The target is a DUF7508 domain-containing protein from Bacteria candidate phyla.

Target sequence: MPIEGEWKKLDEQHIRMVPDFPGVYELGDILQEVIYIGKSDRLPQTLMKLLDRDDPCLRNAEFFRYKPVRDVDSEYNALIEEFKSEQGRLPRCNS

Starting nanobody, numbered sequentially rather than by an antibody scheme: QVQLVESGGGLVQPGRSLRLSCAASGYISSKSLLAWYRQAPGKQRELVASIFGEDWTYYADSVKGRFTISRDNGKNTVYLQMNSLKPEDTAVYYCNVDPDDYWGQGTQVTVSS

In silico complex, binder last:
């Protein structure tokens, strides 16, 4: 199942409001197209590190969505396979 | 579209308790993330407690052990039980539903002698 709901701006204010759960997340570019699918044992910590923009591909990320899950690996694999099924490829920043 | 209405705030002495309620005007999925946030004058809004689904809870360190979040799906309501209140808990408390990003108007809690 894709991550549902409104895109949140990828900035410190919105990330600090994310509860400290394990989960999966998607990063979107300025057009809110998914460019990366990720997983985390501690969502706010992982998202905060993305603000450093050390990865050249991920510097185009402007938005995020997330879903708390207990089985991070299973949900991550499901998101990746669903994206591949729909788009015929991985998100451009996952390869 | 869901409207959220917080209630139960007030002026209380330190060490006392309050119970906040957040009533929703529409269906809230059992898979929604429900949360209480608070904002004190001059400060940024901060997360207080969250409940995901039926029983997966998170609490900020500042309230852990004193506050309890819960939900009653039959009443379409989220609660925050606030015990051992401190002056530092003074703030407007907001109810939130994610991922749909619904917010209430807030209820004031003032903890003062």
């Amino acid at each position: 199942m894709p991550i549902e709901g409104e895109w949140k701006k990828l900035d410190e204010q919105h990330i600090r409001m994310v509860p400290d759960f394990p989960g999966v997340y998607e990063l979107g570019d300025i057009l809110q197209e998914v460019i990366y699918i990720g997983k985390s044992d501690r969502l706010p910590q992982t998202l905060m590190k993305l603000l450093d923009r050390d990865d050249p591909c991920l510097r185009n990320a402007e938005f995020f969505r997330y879903k708390p899950v207990r089985d991070v690996d299973s949900e991550y694999n499901a998101l990746i396979e669903e994206f591949k099924s729909e788009q015929g490829r991985l998100p451009r920043c996952n390869s | 579209q869901v409207q959220l209405v917080e209630s139960g705030g007030g002026l209380v002495q330190p060490g006392r308790s309050l119970r906040l309620s957040c009533a929703a005007s529409g269906y809230i999925s059992s898979k929604s993330l429900l949360a209480w946030y608070r904002q004190a004058p001059g400060k940024q809004r901060e997360l207080v407690a969250s409940i995901f689904g039926e029983d997966w809870t998170y609490y900020a360190d500042s309230v852990k052990g004193r506050f309890t979040i819960s939900r009653d799906n039959g009443k379409n309501t989220v609660y925050l039980q606030m015990n051992s209140l401190k002056p530092e808990d003074t703030a407007v408390y907001y109810c939130n539903v994610d991922p749909d990003d619904y917010w209430g108007q807030g209820t004031q809690v003032t903890v003062s002698s």

Every structure and binding effect described here is predicted by computation, not measured.

## Mutant 1: S50N/Y58F

Against the starting nanobody, our first reference, S50N/Y58F is predicted to destabilize the complex severely. Both positions lie in the binder's CDR2: S50 sits against target P19, and Y58 covers target P19, D20 and F21. The mutant cannot be placed reliably, so we cannot tell whether the larger asparagine or the missing tyrosine hydroxyl is responsible.

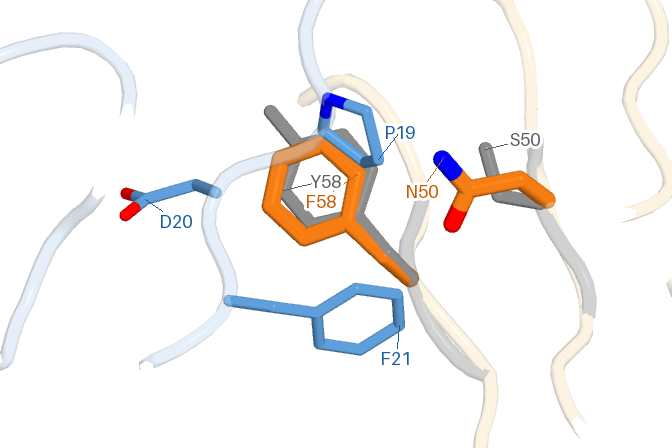
S50N/Y58F laid onto the reference pose near target P19, D20 and F21, with old side chains gray, new ones orange and target residues blue. Throughout, dashed lines are the polar contacts of just the one model drawn; the description keeps to bonds found in a majority of the models.

## Mutant 2: S50H/Y58K

S50H/Y58K is predicted to be strongly deleterious, and again yields no trustworthy pose. Histidine may crowd target P19, while lysine gives up the flat ring that lay on target P19 and F21. Either could account for the result.

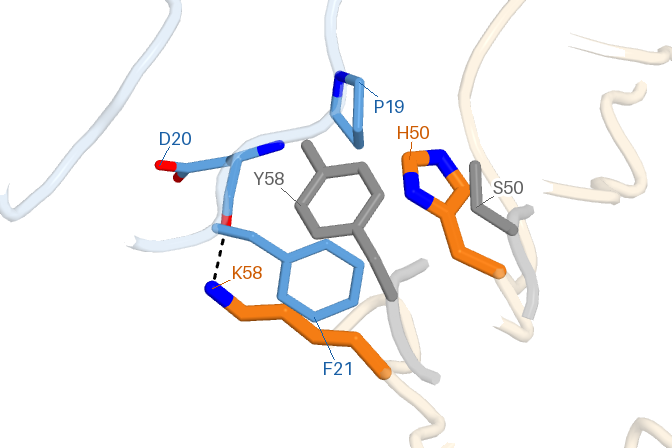
S50H/Y58K beside target P19, D20 and F21.

## Mutant 3: W56M

For W56M, in CDR2, the predicted effect is neutral. The tryptophan spans target F21, P22, P68, V69 and R70, whereas methionine reaches only F21. Binder S50 picks up target F21, and binder P99 leaves target G5. The contacts do not explain why shedding so much packing costs so little.

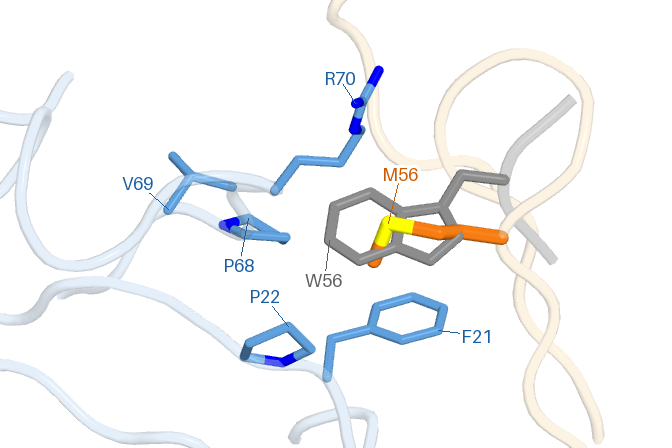
W56M with target F21, P22, P68, V69 and R70.

## Mutant 4: Y58D/D100E

Y58D/D100E is predicted to leave stability essentially unchanged. Aspartate at 58 keeps target F21 but lets go of P19 and D20. In CDR3, D100 only grazes target E6, and the glutamate finds no lasting partner. In this pairing, at least, the ring at 58 appears dispensable.

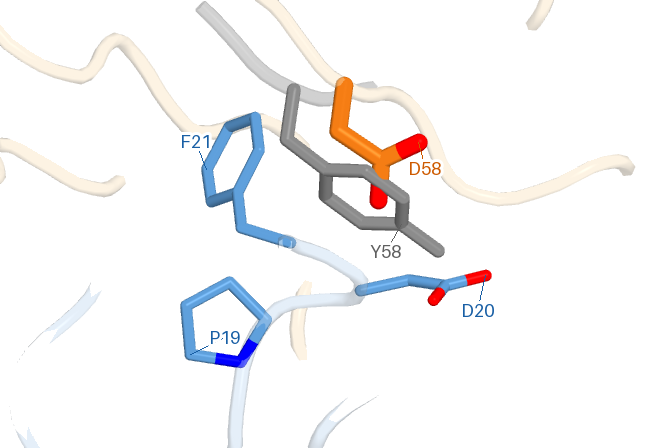
Y58D next to target P19, D20 and F21.

## Mutant 5: F52Y/D100K

F52Y/D100K is predicted to stabilize the complex, and becomes the reference. In CDR2, Y52 rests on target P68 as the phenylalanine did, and K100 merely brushes target E6. Binder D98 even loses its hydrogen bond to target Y66, so the contacts offer no clear explanation. Swapping an acid for a base near E6 could ease repulsion, but neither mutation can be credited separately.

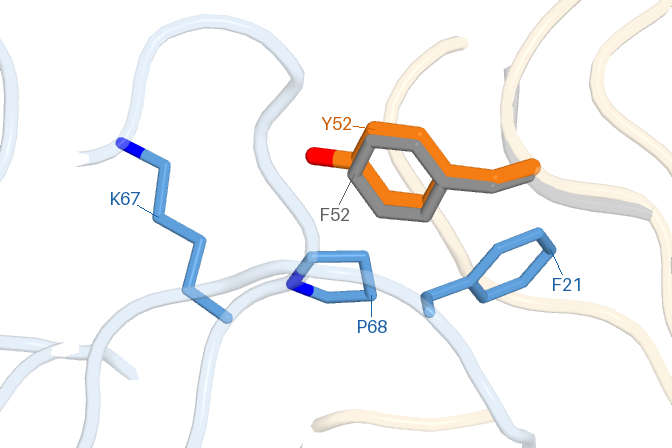
F52Y with target F21, K67 and P68.

## Mutant 6: S50K/D98N

A large destabilization is predicted for S50K/D98N, which has no dependable pose. Lysine puts a long, charged chain where serine fitted against target P19, and asparagine removes the charge behind the salt bridge from CDR3 to target K8. Every mutant so far that enlarges position 50 has fared badly, hinting at a tight space, though each carries a second mutation.

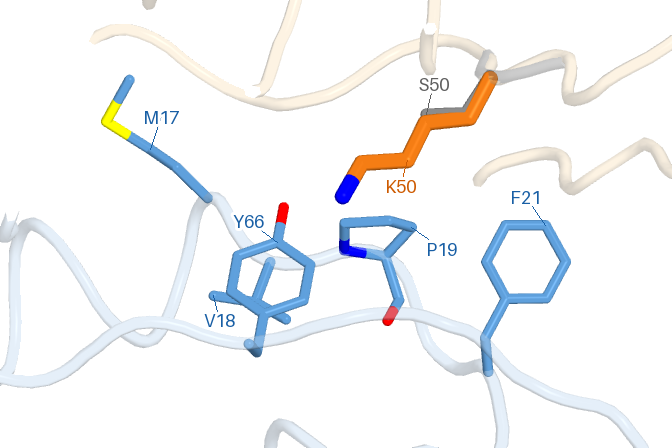
S50K laid onto the reference pose among target M17, V18, P19, F21 and Y66.

## Mutant 7: Y52L

On its own, Y52L is predicted to be deleterious. Leucine still touches target P68, and binder D98 regains its hydrogen bond to target Y66. However, binder L33 loses target Y66, S50 loses target P19, and P99 loses target G5. I infer that an aromatic ring at 52 helps seat the surrounding residues in a way that a branched chain does not.

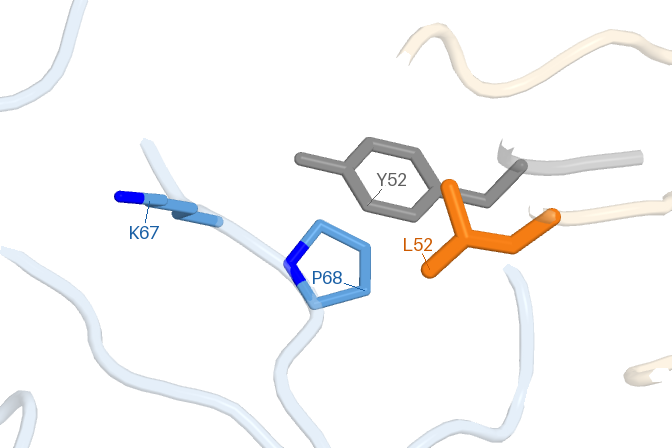
Y52L beside target K67 and P68.

## Mutant 8: L33I/D101E

L33I/D101E is predicted to destabilize the complex markedly, conservative though both mutations are. In CDR1, I33 keeps the leucine's contacts with target P19 and Y66 and adds P68. In CDR3, E101 preserves the salt bridge to target K8. The losses lie elsewhere: binder S50 comes off target P19, and P99 loses its backbone hydrogen bond to target E6. Altered branching or a longer acid may shift the fit, although these losses alone hardly explain so large an effect.

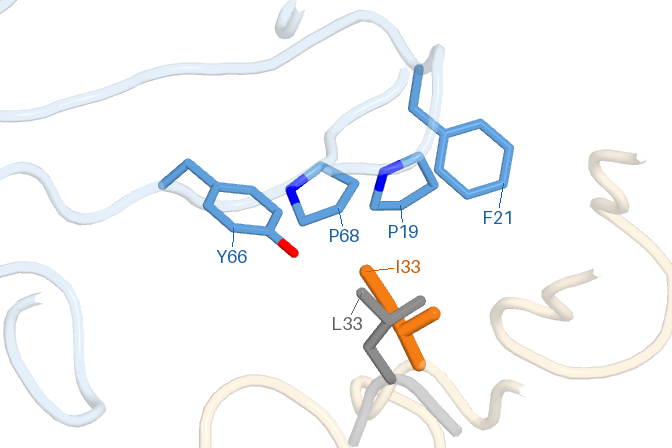
L33I with target P19, F21, Y66 and P68.

## Mutant 9: D98Q

D98Q comes out neutral in the prediction. Glutamine trades the salt bridge with target K8 for a hydrogen bond to target Y66. Meanwhile, binder Y52 loses its packing on target P68, and P99 loses both target G5 and the backbone bond to E6. A negative charge at 98 thus seems optional, perhaps because binder D101 also pairs with K8.

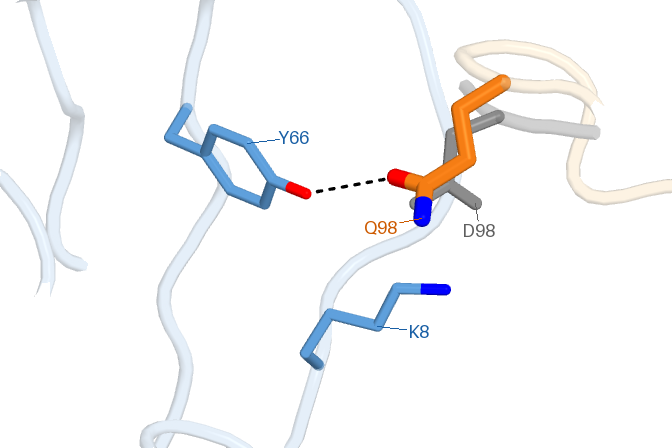
D98Q near target K8 and Y66.

## Mutant 10: Y52F/W56Y

The prediction for Y52F/W56Y is strongly deleterious, with no reliable pose. Position 52 loses its hydroxyl near target P68, and a smaller, more polar ring replaces the tryptophan lying across target F21, P22 and P68 to R70. Since methionine was tolerated at 56 in an earlier background, reduced size alone is an unconvincing explanation.

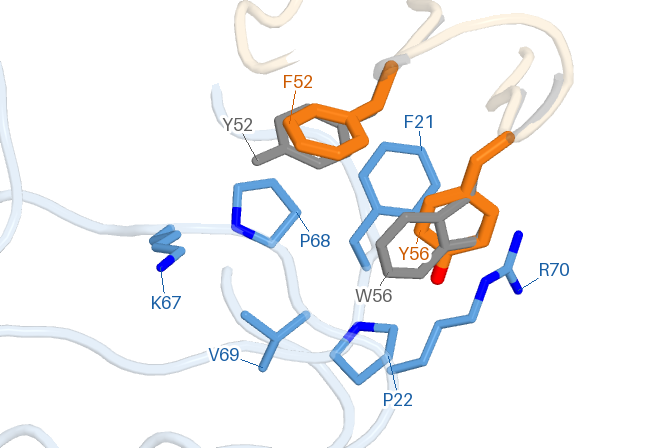
Y52F/W56Y laid onto the reference pose by target F21, P22 and K67 to R70.

## Mutant 11: D98Y

D98Y is predicted to be beneficial, and joins F52Y/D100K in the reference. In place of the salt bridge, tyrosine packs against target K8 and Y66 and hydrogen bonds to the Y66 backbone, while binder L33 gains target F21. The contacts of binder Y52 and P99 that were lost with glutamine are lost here too. The advantage therefore plausibly comes from a ring that covers nonpolar surface while still offering a polar group.

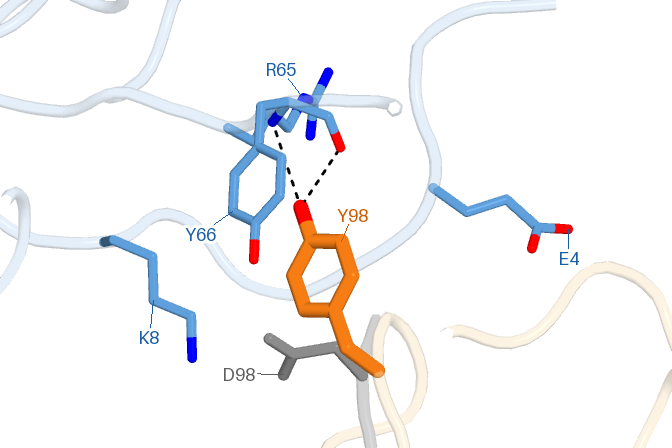
D98Y among target E4, K8, R65 and Y66.

## Mutant 12: Y52F/P99S

Y52F/P99S is predicted to destabilize the complex substantially. F52 packs on target P68, which the tyrosine now only skims, and binder Y98 gains target G5. Yet where P99 packed on target E4, serine makes only glancing contact with E4, G5 and E6. Losing proline may loosen CDR3, but Y52F also appeared in mutant 10, so the missing hydroxyl remains a suspect.

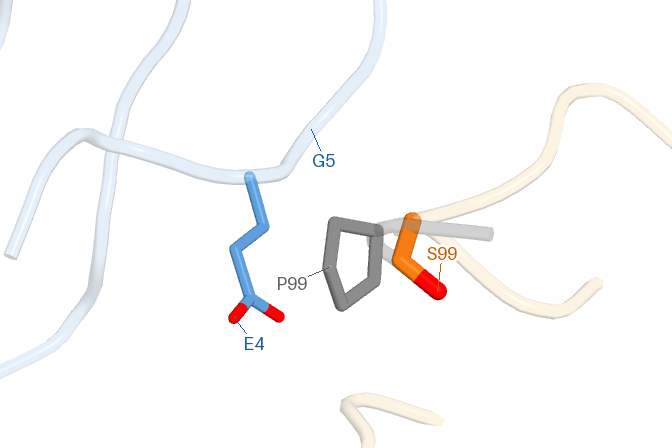
P99S beside target E4 and G5.

## Mutant 13: W56R/Y98F

W56R/Y98F is predicted to be highly deleterious. Arginine retains only target F21 and brings a positive charge close to target R70. F98 lacks the hydrogen bond to the target Y66 backbone and leaves K8, packing on P19, Y66 and P68 instead. The interface rearranges: binder L33, R45 and Y52 gain contacts, while S50 loses target P19 and Y58 loses target P19 and F21. Both charge repulsion and the lost hydroxyl could contribute.

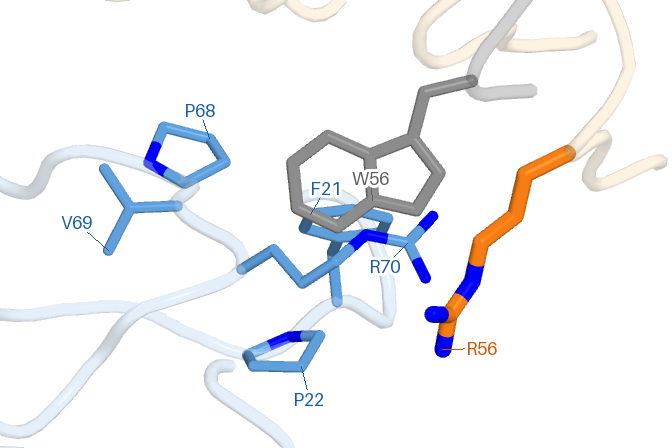
W56R with target F21, P22, P68, V69 and R70.

## Mutant 14: S50M/P99Y

With S50M/P99Y, a severe loss of stability is predicted, and the pose is too uncertain to interpret. Methionine adds bulk against target P19, and tyrosine replaces the compact, rigid proline on target E4. Both positions have changed in other unfavorable mutants, so neither can be singled out.

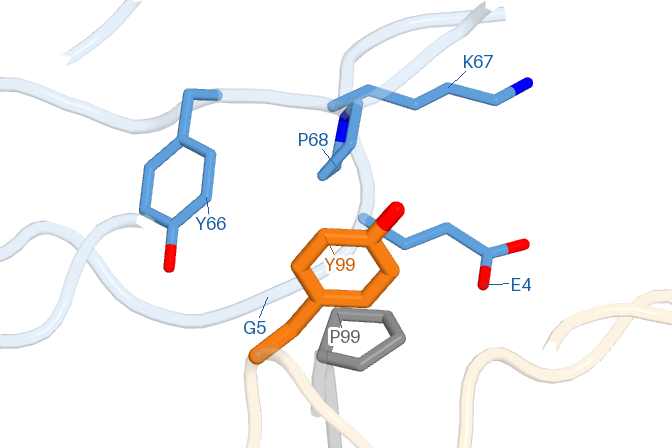
P99Y near target E4, G5, Y66, K67 and P68.

## Mutant 15: Y98T

Y98T alone is predicted to destabilize the complex. Threonine packs on target Y66 and P68 but loses K8 and the backbone hydrogen bond. Binder L33, R45 and Y52 gain the same contacts as in mutant 13, while S50 leaves target P19 and W56 leaves target P68 and V69. A hydroxyl on so short a side chain apparently cannot stand in for tyrosine's reach.

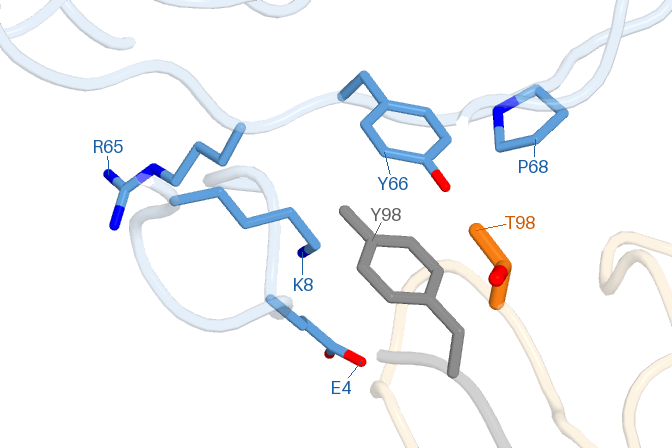
Y98T among target E4, K8, R65, Y66 and P68.

## Mutant 16: L33W/W56R

L33W/W56R is predicted to be very deleterious and gives no credible pose. Tryptophan may be too large for the leucine's place against target P19 and F21, and arginine at 56 may again be repelled by target R70. The pair does not separate these possibilities.

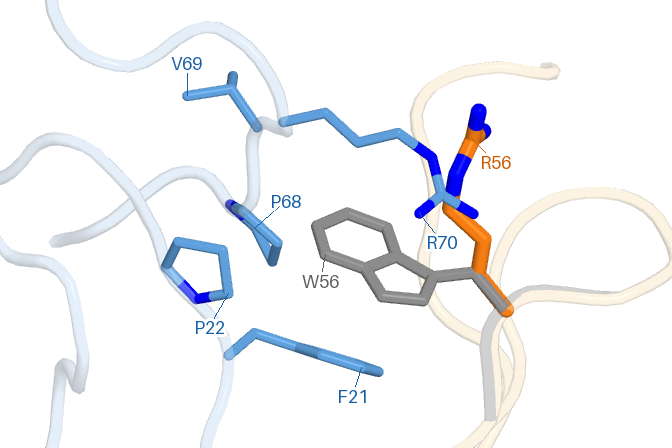
W56R laid onto the reference pose by target F21, P22, P68, V69 and R70.

## What the target asks of a binder

The best design is mutant 11, carrying F52Y/D98Y/D100K. It is predicted to form a far more stable complex than the starting nanobody, with moderate confidence in the modelled interface.

Final sequence: QVQLVESGGGLVQPGRSLRLSCAASGYISSKSLLAWYRQAPGKQRELVASIYGEDWTYYADSVKGRFTISRDNGKNTVYLQMNSLKPEDTAVYYCNVYPKDYWGQGTQVTVSS

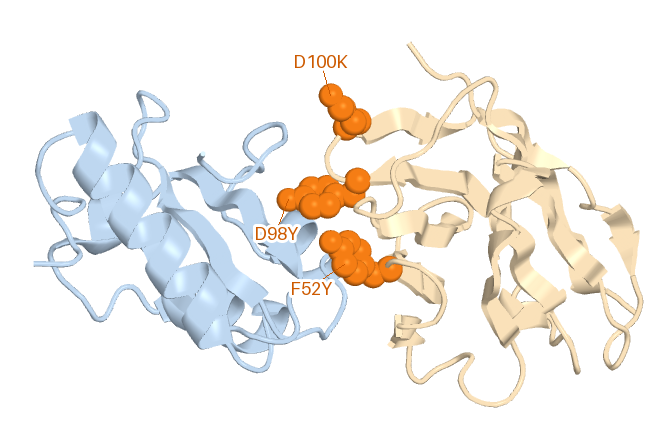
The final complex, with the target pale blue, the binder pale orange and the side chains of F52Y/D98Y/D100K as orange spheres.

The predictions favor close, largely nonpolar packing around target P19 and F21, supplied by binder L33, L47, S50, W56 and Y58. Framework Y37 and W103 cover target M17, and Y37 also hydrogen bonds to its backbone, though neither was varied. The clearest preference is at binder position 98, where tyrosine, packing on target K8 and Y66 and bonding to the Y66 backbone, outperforms aspartate and threonine. Beside it, the favored design keeps P99 on target E4 and an acid, D101, paired with target K8. Tyrosine at 52 is preferred to leucine, and its benefit over phenylalanine is seen only alongside other changes, as is that of K100.

The predictions argue against enlarging S50, replacing L33 or P99, and placing arginine at 56 near target R70, with the caution that all these were tested in pairs. Positions 56 and 58 show some latitude, accepting methionine and, together with D100E, aspartate, but neither brings a predicted gain.